# Changing a nanobody against interleukin-6

The target was interleukin-6, an inflammatory cytokine, from the macaque Macaca thibetana. The binding site lay across two helical stretches and a loop near the start of the chain.

Target sequence: APVLPGEDSKDVAAPHSQPLTSSERIDKHIRYILDGISALRKETCNRSNMCESSKEALAENNLNLPKMAEKDGCFQSGFNEDTCLVKIITGLLEFEVYLEYLQNRFESSEEQARAVQMSTKALIQFLQKKAKNLDAITTPEPTTNASLLTKLQAQNQWLQDMTTHLILRSFKEFLQSSLRALRQM

Starting nanobody (VHH) sequence: EVQLVESGGGLVQPGGSLRLSCAASGFTENFLFMSWVRQAPGKGLEWVATITVFGNSKDYVDSVKGRFTISRDNAKKSLYLQMNSLRAEDTAVYYCAASNFFTPYDVDGLDYRGQGTLVTVSS

Backbone model:
């Protein structure tokens, strides 16, 4: 006989026997992206010794990577679901040009870099369906992104390695903050 | 319009093998997740296996680990399931499924599902 629905047992295998809520799907999807980022950071660390570095401040001055701030409404203090969701979607859209840059930066993890890019696009599309105020979401201009991508690709090898490291760290931090905020929704 | 068409099902004796195929069409970019799910007579849907878009991650329900192999060919937009050492308990309608959002264990969260192909494992 099948297991009875509604039993008060914590041993029920929800991921294998019950549908996931929208919130659980988002949580697992972001964790999938984070696992991909972890694999990419491992290659960057092993290949270029960019694991942790005080030199990051120099390279960050040339990058405008999305960051969460208290005004965005994503922190426990001052939480605002609509404002926060706009920031999450906007930030993910801003990361897309940097994820495109990453496609040419890996040898053994090239497929993982593509998976991170594709799964981020899917996350954006899913979150856009959830958002009530799509008009507030600012999409980066294609010509601005193309110019930025060209500038990043023209950097010398050391700066390109640092850029790769900083993008991955920043994206990891942004996704972790996004995950914490999305759990409050 | 997205279409998923399964083939390769049939009648096989216990211990035998079958290879299922799924032809996918109606889209430009390959799905991030493709899966096989199955429905035994009189039972609900059961997740069988999932493969990610570039084949860099595969996962299987415990009852088929070591016997079934999932694979995909993105150029042909095809998904495969090689089933070896088949048992009577594997008798089911097998469905090809696809999603661009995380669904490896969630049979109800699949974006698309085909019509199914029947596998019967019987003496």
């Amino acid at each position: 006989a099948p297991v009875l629905p509604g039993e008060d047992s914590k041993d029920v295998a929800a991921p294998h026997s019950q549908p996931l809520t929208s919130s659980e799907r988002i949580d697992k999807h972001i964790r999938y992206i984070l696992d991909g980022i972890s694999a990419l950071r491992k290659e960057t660390c092993n290949r270029s010794n960019m694991c942790e570095s005080s030199k990051e401040a120099l390279a960050e001055n040339n990058l405008n990577l999305p960051k969460m701030a208290e005004k965005d409404g994503c922190f426990q203090s001052g939480f605002n679901e609509d404002t926060c969701l706009v920031k999450i979607i906007t930030g993910l859209l801003e990361f897309e040009v940097y994820l495109e840059y990453l496609q040419n930066r890996f040898e053994s993890s090239e497929e993982q870099a593509r998976a991170v890019q594709m799964s981020t696009k899917a996350l954006i599309q899913f979150l856009q369906k959830k958002a009530k105020n799509l008009d507030a979401i600012t999409t980066p201009e294609p010509t601005t992104n193309a110019s930025l991508l060209t500038k990043l690709q023209a950097q010398n090898q050391w700066l390109q390695d640092m850029t790769t490291h900083l993008i991955l760290r920043s994206f990891k931090e942004f996704l972790q903050s996004s995950l914490r905020a999305l759990r409050q929704m | 319009e997205v279409q998923l068409v399964e083939s390769g099902g049939g009648l096989v004796q216990p211990g035998g093998s079958l290879r299922l195929s799924c032809a996918a069409s109606g889209f430009t970019e390959n799905f991030l997740f493709m899966s096989w799910v199955r429905q035994a007579p009189g039972k609900g849907l059961e997740w069988v296996a999932t493969i990610t878009v570039f084949g860099n991650s595969k996962d299987y329900v415990d009852s088929v680990k070591g016997r079934f192999t999932i694979s995909r060919d993105n150029a042909k937009k095809s998904l495969y399931l090689q089933m070896n050492s088949l048992r009577a308990e594997d008798t089911a309608v097998y469905y090809c499924a696809a999603s661009n959002f995380f669904t490896p264990y969630d049979v109800d969260g699949l974006d698309y599902r085909g019509q199914g192909t029947l596998v019967t494992v019987s003496s």

Residues are numbered sequentially along each chain, not by an antibody scheme. Every structure and effect on binding described here came from computation rather than experiment.

On the target, one helical stretch carried R25, I26, K28, H29 and Y32, the other ran from E111 to F126, and the loop supplied H16, P19 and L20. At the start, the binder's CDR3 loop placed F101 across both helices and F102 against target K28 and H29. Binder F33 in CDR1 and T52 in CDR2 met target Y32. Each candidate was built from the best design so far, called the reference, and compared with it.

## T52I and T103Y

Relative to the reference, T52I with T103Y weakened the predicted association with the target. Binder T52 had rested against target Y32, while T103 in CDR3 had grazed target R25. Both replacements were bulkier and may have crowded the interface, but the candidate could not be placed reliably, and neither change was tested alone.

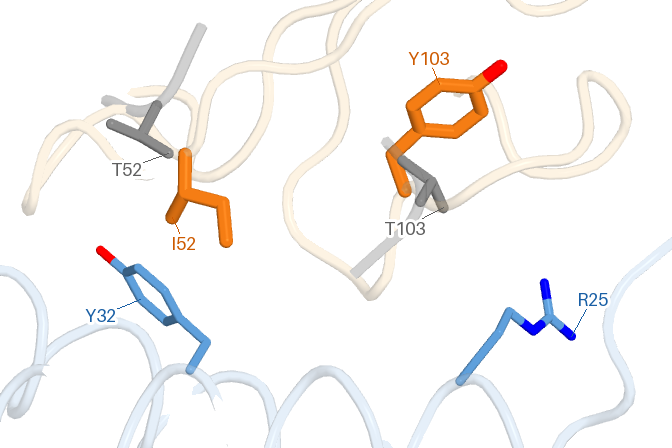
T52I and T103Y are shown with target R25 and Y32, with old side chains in gray, new ones in orange and target residues in blue. Throughout, dashed lines are the polar contacts of just the one model drawn; the discussion ignores those that don't recur across predictions.

## N100F

In mutant N100F, predicted target binding was diminished. Binder N100, in CDR3, had made only glancing contact with target H29 and A122. A large ring may have been hard to accommodate there, although the model gave no dependable position for it.

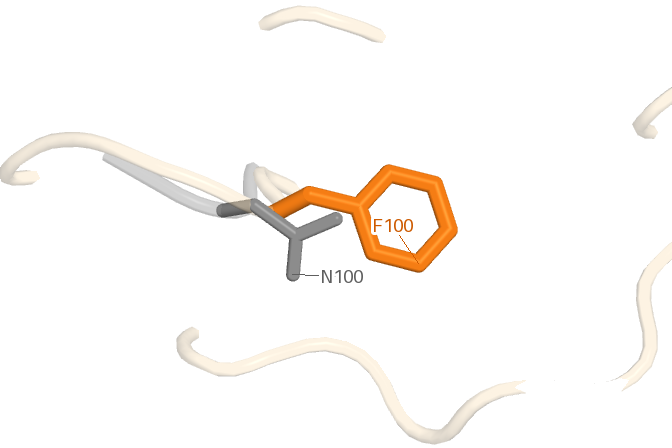
N100F is shown with the old binder laid onto the new pose and no target residue near enough to draw.

## L32Y

The next candidate carried L32Y, which lowered the computed affinity relative to the reference. Binder L32, in CDR1, had nestled against target M118 and S119. Tyrosine is longer and more polar than leucine and perhaps fitted that surface poorly, but its placement was uncertain.

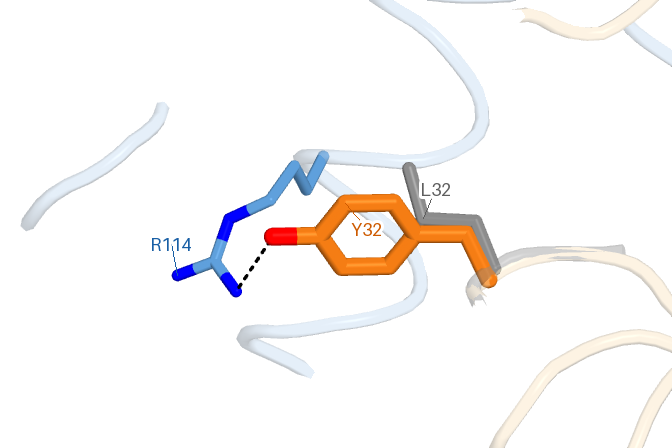
L32Y is shown with target R114, the old binder overlaid on the new pose.

## T52P, N100L and L110F

Modeling suggested that, with T52P, N100L and L110F, the binder roughly retained its affinity. Of the original residues, T52 had leaned on target Y32, N100 had brushed target H29 and A122, and L110 in CDR3 had made no lasting contact. No trustworthy arrangement emerged, and the changes could have been individually neutral or mutually offsetting. None was kept.

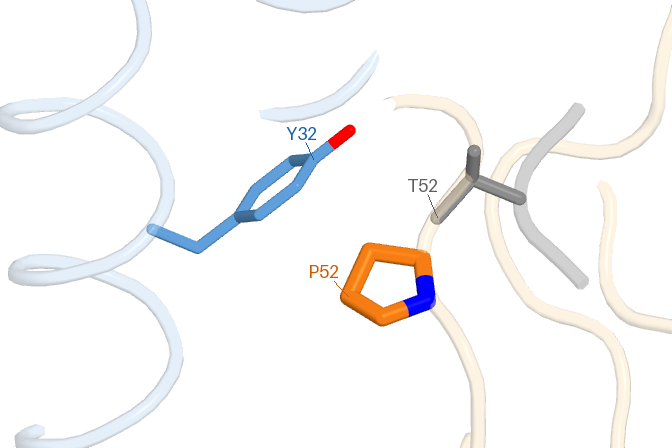
T52P is shown with target Y32.

## F54H

The binder with F54H was a weaker predicted hit than the reference. In CDR2, F54 had laid its ring against target E111. Histidine offered a smaller, more polar ring, so lost nonpolar packing was a possible cause, though the new geometry was unresolved. The starting design remained the reference.

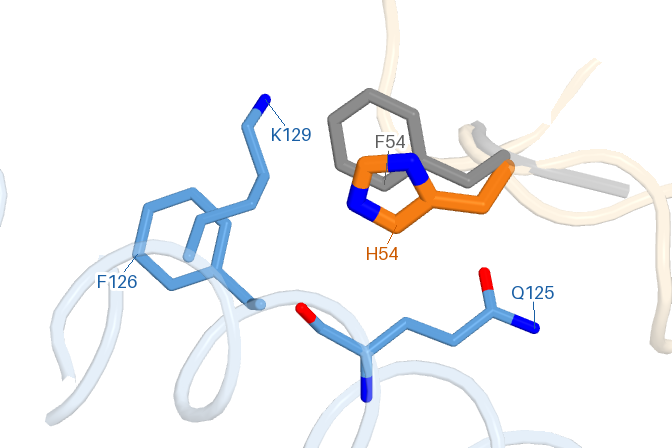
F54H is shown with target Q125, F126 and K129, the old binder overlaid on the new pose.

## T103P, P104G and V107D

Together, T103P, P104G and V107D greatly strengthened the predicted association. Binder P104 had lacked a stable contact, whereas G104 formed a hydrogen bond between its backbone and that of target L20. Binder P103 lightly touched target L20 as well as R25, and binder F102 gained a backbone hydrogen bond to target R25. Position 107 had no steady partner before or after.

Glycine has the backbone NH that proline lacks and allows more conformations, so moving the proline back one place may have let CDR3 settle against the target loop. The changes came as a group, and all three were carried into the new reference.

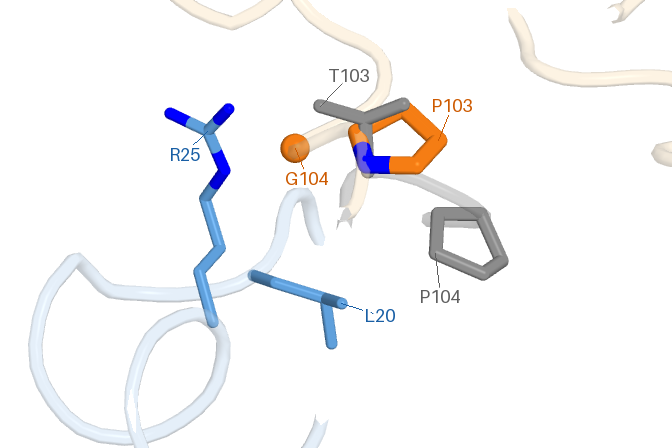
P104G and T103P are shown with target L20 and R25, the old binder overlaid on the new pose.

## N56S, D107V and L110F

In the mutant combining N56S, D107V and L110F, computed binding was diminished. Neither position 56 in CDR2 nor the two CDR3 positions held a steady target contact in either design. Elsewhere, binder W47, D59 and Y60 engaged target H16, while binder G104 lost its bond to target L20 and binder F54 left target A115. The effect therefore seemed indirect, perhaps acting through loop shape.

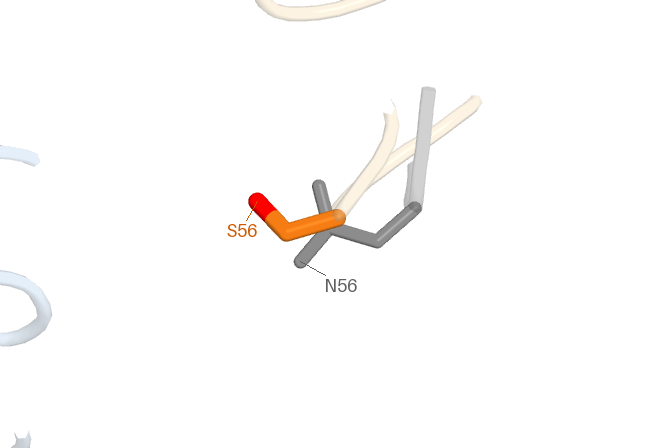
N56S is shown with no target residue near enough to draw.

## F33L and P103E

With F33L and P103E, the expected affinity fell far below that of the reference. Binder F33 had pressed against target Y32, and binder P103 had skimmed target L20 and R25. Losing an aromatic contact, loosening CDR3, or both could have been responsible, but no reliable complex was available to distinguish them.

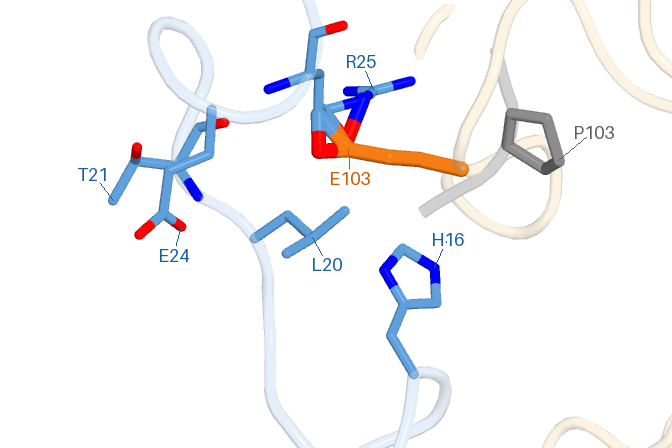
P103E is shown with target H16, L20, T21, E24 and R25, the old binder overlaid on the new pose.

## E29F and G109L

Modeling suggested that the binder kept about the same affinity after E29F and G109L. In CDR1, E29 had contacted target M118, but F29 found no steady partner. In CDR3, G109's backbone hydrogen bond to target R25 gave way to leucine packing against target R25 and F126.

The binder shifted, bringing its F27 and F31 onto target R114 and its F31 onto target E111. Meanwhile binder L32 left target M118 and S119, and binder D106 left target P19. Gains and losses apparently balanced, and the reference stood.

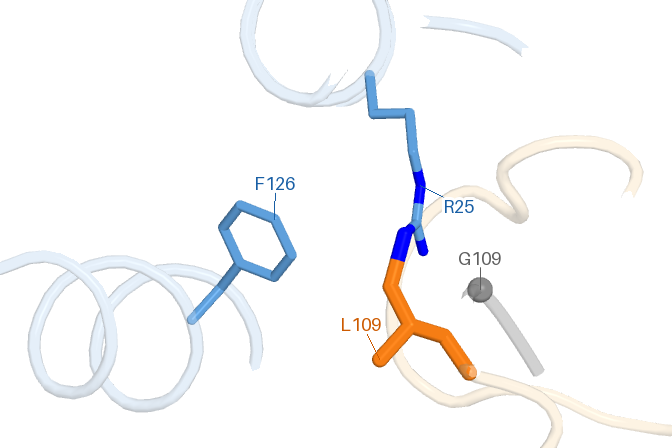
G109L is shown with target R25 and F126.

## E29W and F101Y

The binder with E29W and F101Y was a far weaker predicted hit. Binder E29 had lain against target M118, while F101 had sat among target R25, I26, H29, A122, L123 and F126. Burying a tyrosine hydroxyl in that largely nonpolar pocket could have been costly. However, the candidate's placement was uncertain, and the bulky tryptophan might also have contributed.

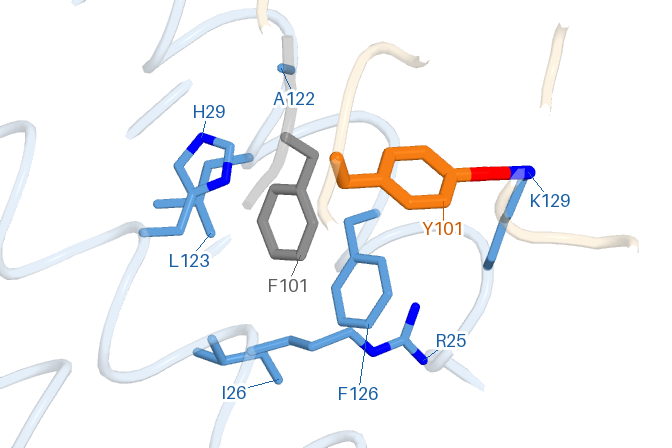
F101Y is shown with target R25, I26, H29, A122, L123, F126 and K129.

## V53M and P103E

Relative to the reference, V53M with P103E weakened the modeled association. In CDR2, V53 had just reached target Y32, whereas M53 lay against target M118. Replacing proline's light contacts, binder E103 hydrogen-bonded to target H16 and leaned on target L20.

The binder moved and added contacts with target H16 and L4, but its F54 left target A115, and its F102 and G104 both lost their hold on target L20. The new contacts seemingly did not repay these losses, which again included the G104 backbone bond.

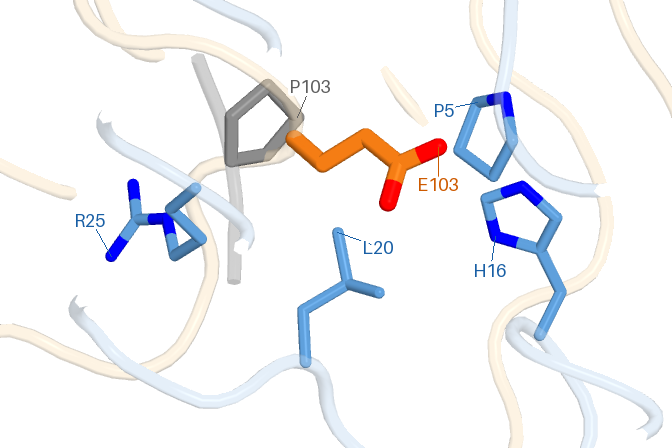
P103E is shown with target P5, H16, L20 and R25.

## E29F and V53P

In the mutant carrying E29F and V53P, predicted binding was slightly enhanced. Binder P53 sat against target Y32, which valine had only grazed, while F29 gave up glutamate's contact with target M118. As the binder shifted, its F31 met target E111, R114 and A115, its L32 left target M118 and S119, and its D106 left target P19.

E29F had accompanied a similar shift earlier without a net gain. That hinted at a benefit from the compact proline against the tyrosine ring, although V53P was never tested alone. This candidate became the reference.

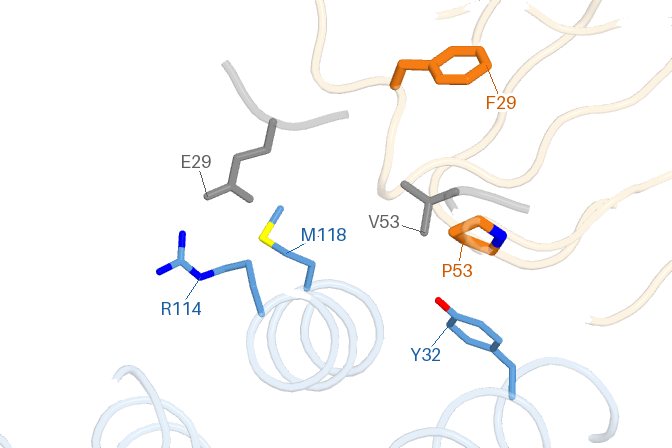
V53P and E29F are shown with target Y32, R114 and M118.

## F54Y

Next came F54Y, which neither clearly raised nor lowered the computed affinity. Binder F54 had covered target E111, Q112 and A115. Tyrosine kept the E111 and A115 contacts and added a hydrogen bond to the E111 backbone. Among other rearrangements, the binder framework gained hydrogen bonds to target E7 and K10, while binder D59 lost a salt bridge with target K28. The exchange appeared even, and F54 stayed.

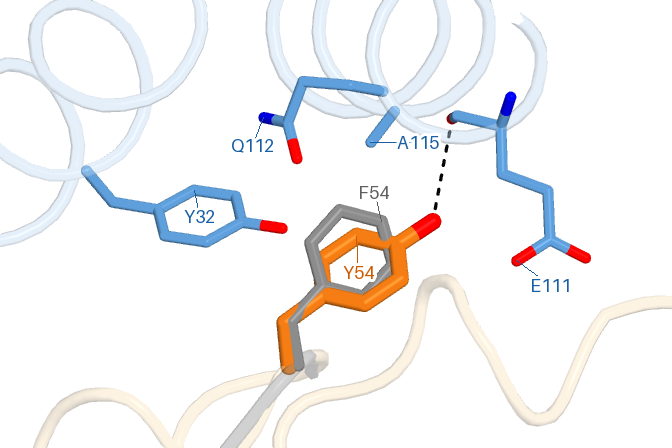
F54Y is shown with target Y32, E111, Q112 and A115.

## F31R and F102D

Modeling suggested that, with F31R and F102D, the binder lost a great deal of affinity. Binder F31 had spread over target E111, R114 and A115, whereas R31 touched target M118 and put a positive charge near target R114. Binder D102 lost phenylalanine's contact with target L20, but kept the backbone bonds to target R25 and H29 and formed a salt bridge with target K28. Repulsion and lost packing at position 31 offered the readiest explanation, though a cost from partly burying aspartate could not be excluded.

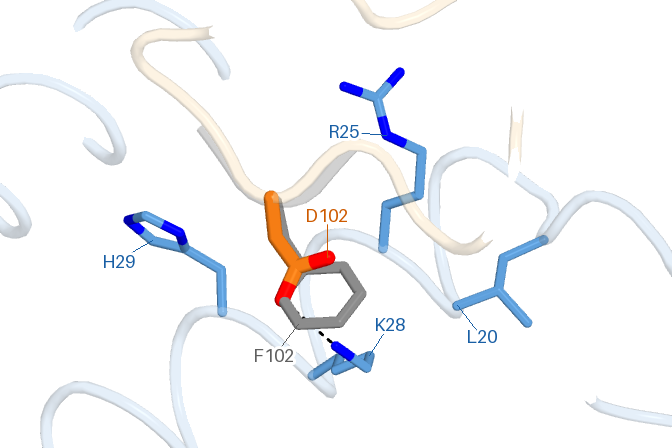
F102D is shown with target L20, R25, K28 and H29.

## F102Q

The binder with F102Q was a slightly stronger predicted hit than the reference. Glutamine preserved the backbone bonds to target R25 and H29 and the packing against K28 and H29, while trading contact with target L20 for R25. Binder F31 also gained target M118, and binder D106 regained target P19. A flexible, neutral polar side chain may have suited this basic patch a little better than a ring. The change joined the reference.

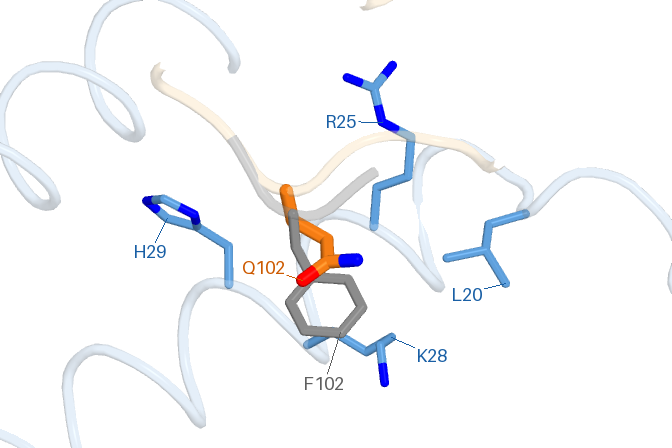
F102Q is shown with target L20, R25, K28 and H29.

## F101M

Relative to the reference, F101M did not appreciably alter the predicted association. Methionine still reached target I26, H29, L123 and F126, but not R25 or A122, and binder Q102 stopped packing against target R25. A flexible hydrophobic chain apparently filled enough of the pocket to stand in for the ring. F101 was retained.

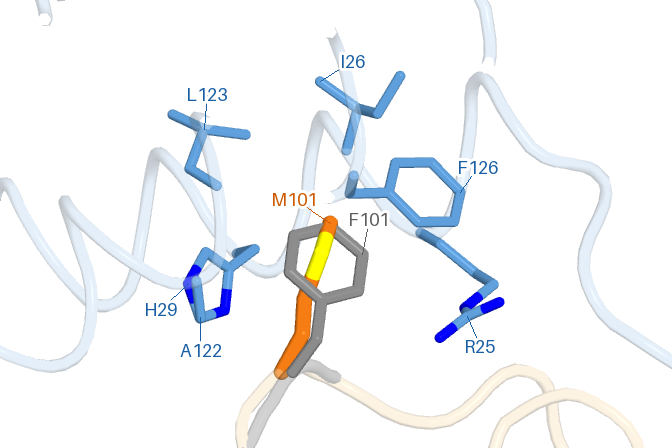
F101M is shown with target R25, I26, H29, A122, L123 and F126.

## The resulting design

The best design was the F102Q candidate, which carried E29F, V53P, F102Q, T103P, P104G and V107D. It was predicted to bind far better than the start, with a confidently modeled interface.

Final sequence: EVQLVESGGGLVQPGGSLRLSCAASGFTFNFLFMSWVRQAPGKGLEWVATITPFGNSKDYVDSVKGRFTISRDNAKKSLYLQMNSLRAEDTAVYYCAASNFQPGYDDDGLDYRGQGTLVTVSS

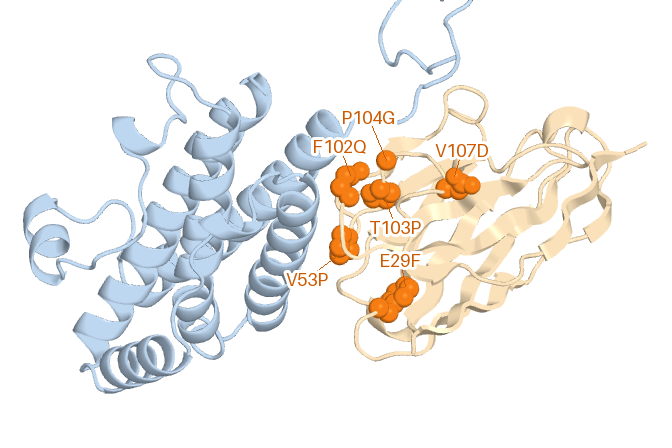
The final complex is shown with the target in pale blue, the binder in pale orange and side chains that differ from the start as orange spheres.

## What the predictions favored

In CDR3, the predictions favored a hydrophobic side chain at binder position 101, phenylalanine or methionine, between the target helices. Position 102 bonded through its backbone to target R25 and H29, with glutamine slightly preferred to phenylalanine. The largest gain came with P103, G104 and D107 together, and with backbone pairing to target L20.

In the other loops, the favored binder set F33, T52 and P53 against target Y32, placed aromatic F31 and F54 around target E111 and A115, and paired acidic D59 with target K28. Tyrosine was tolerated at position 54.

The predictions argued against N100F, L32Y and F54H, each tested alone in the starting design. Less certainly, because the changes came in groups, they disfavored a positive charge beside target R114, a hydroxyl at binder position 101, glutamate at binder position 103, loss of the binder's F33 ring, and trading the backbone bond to target L20 for contacts around target H16.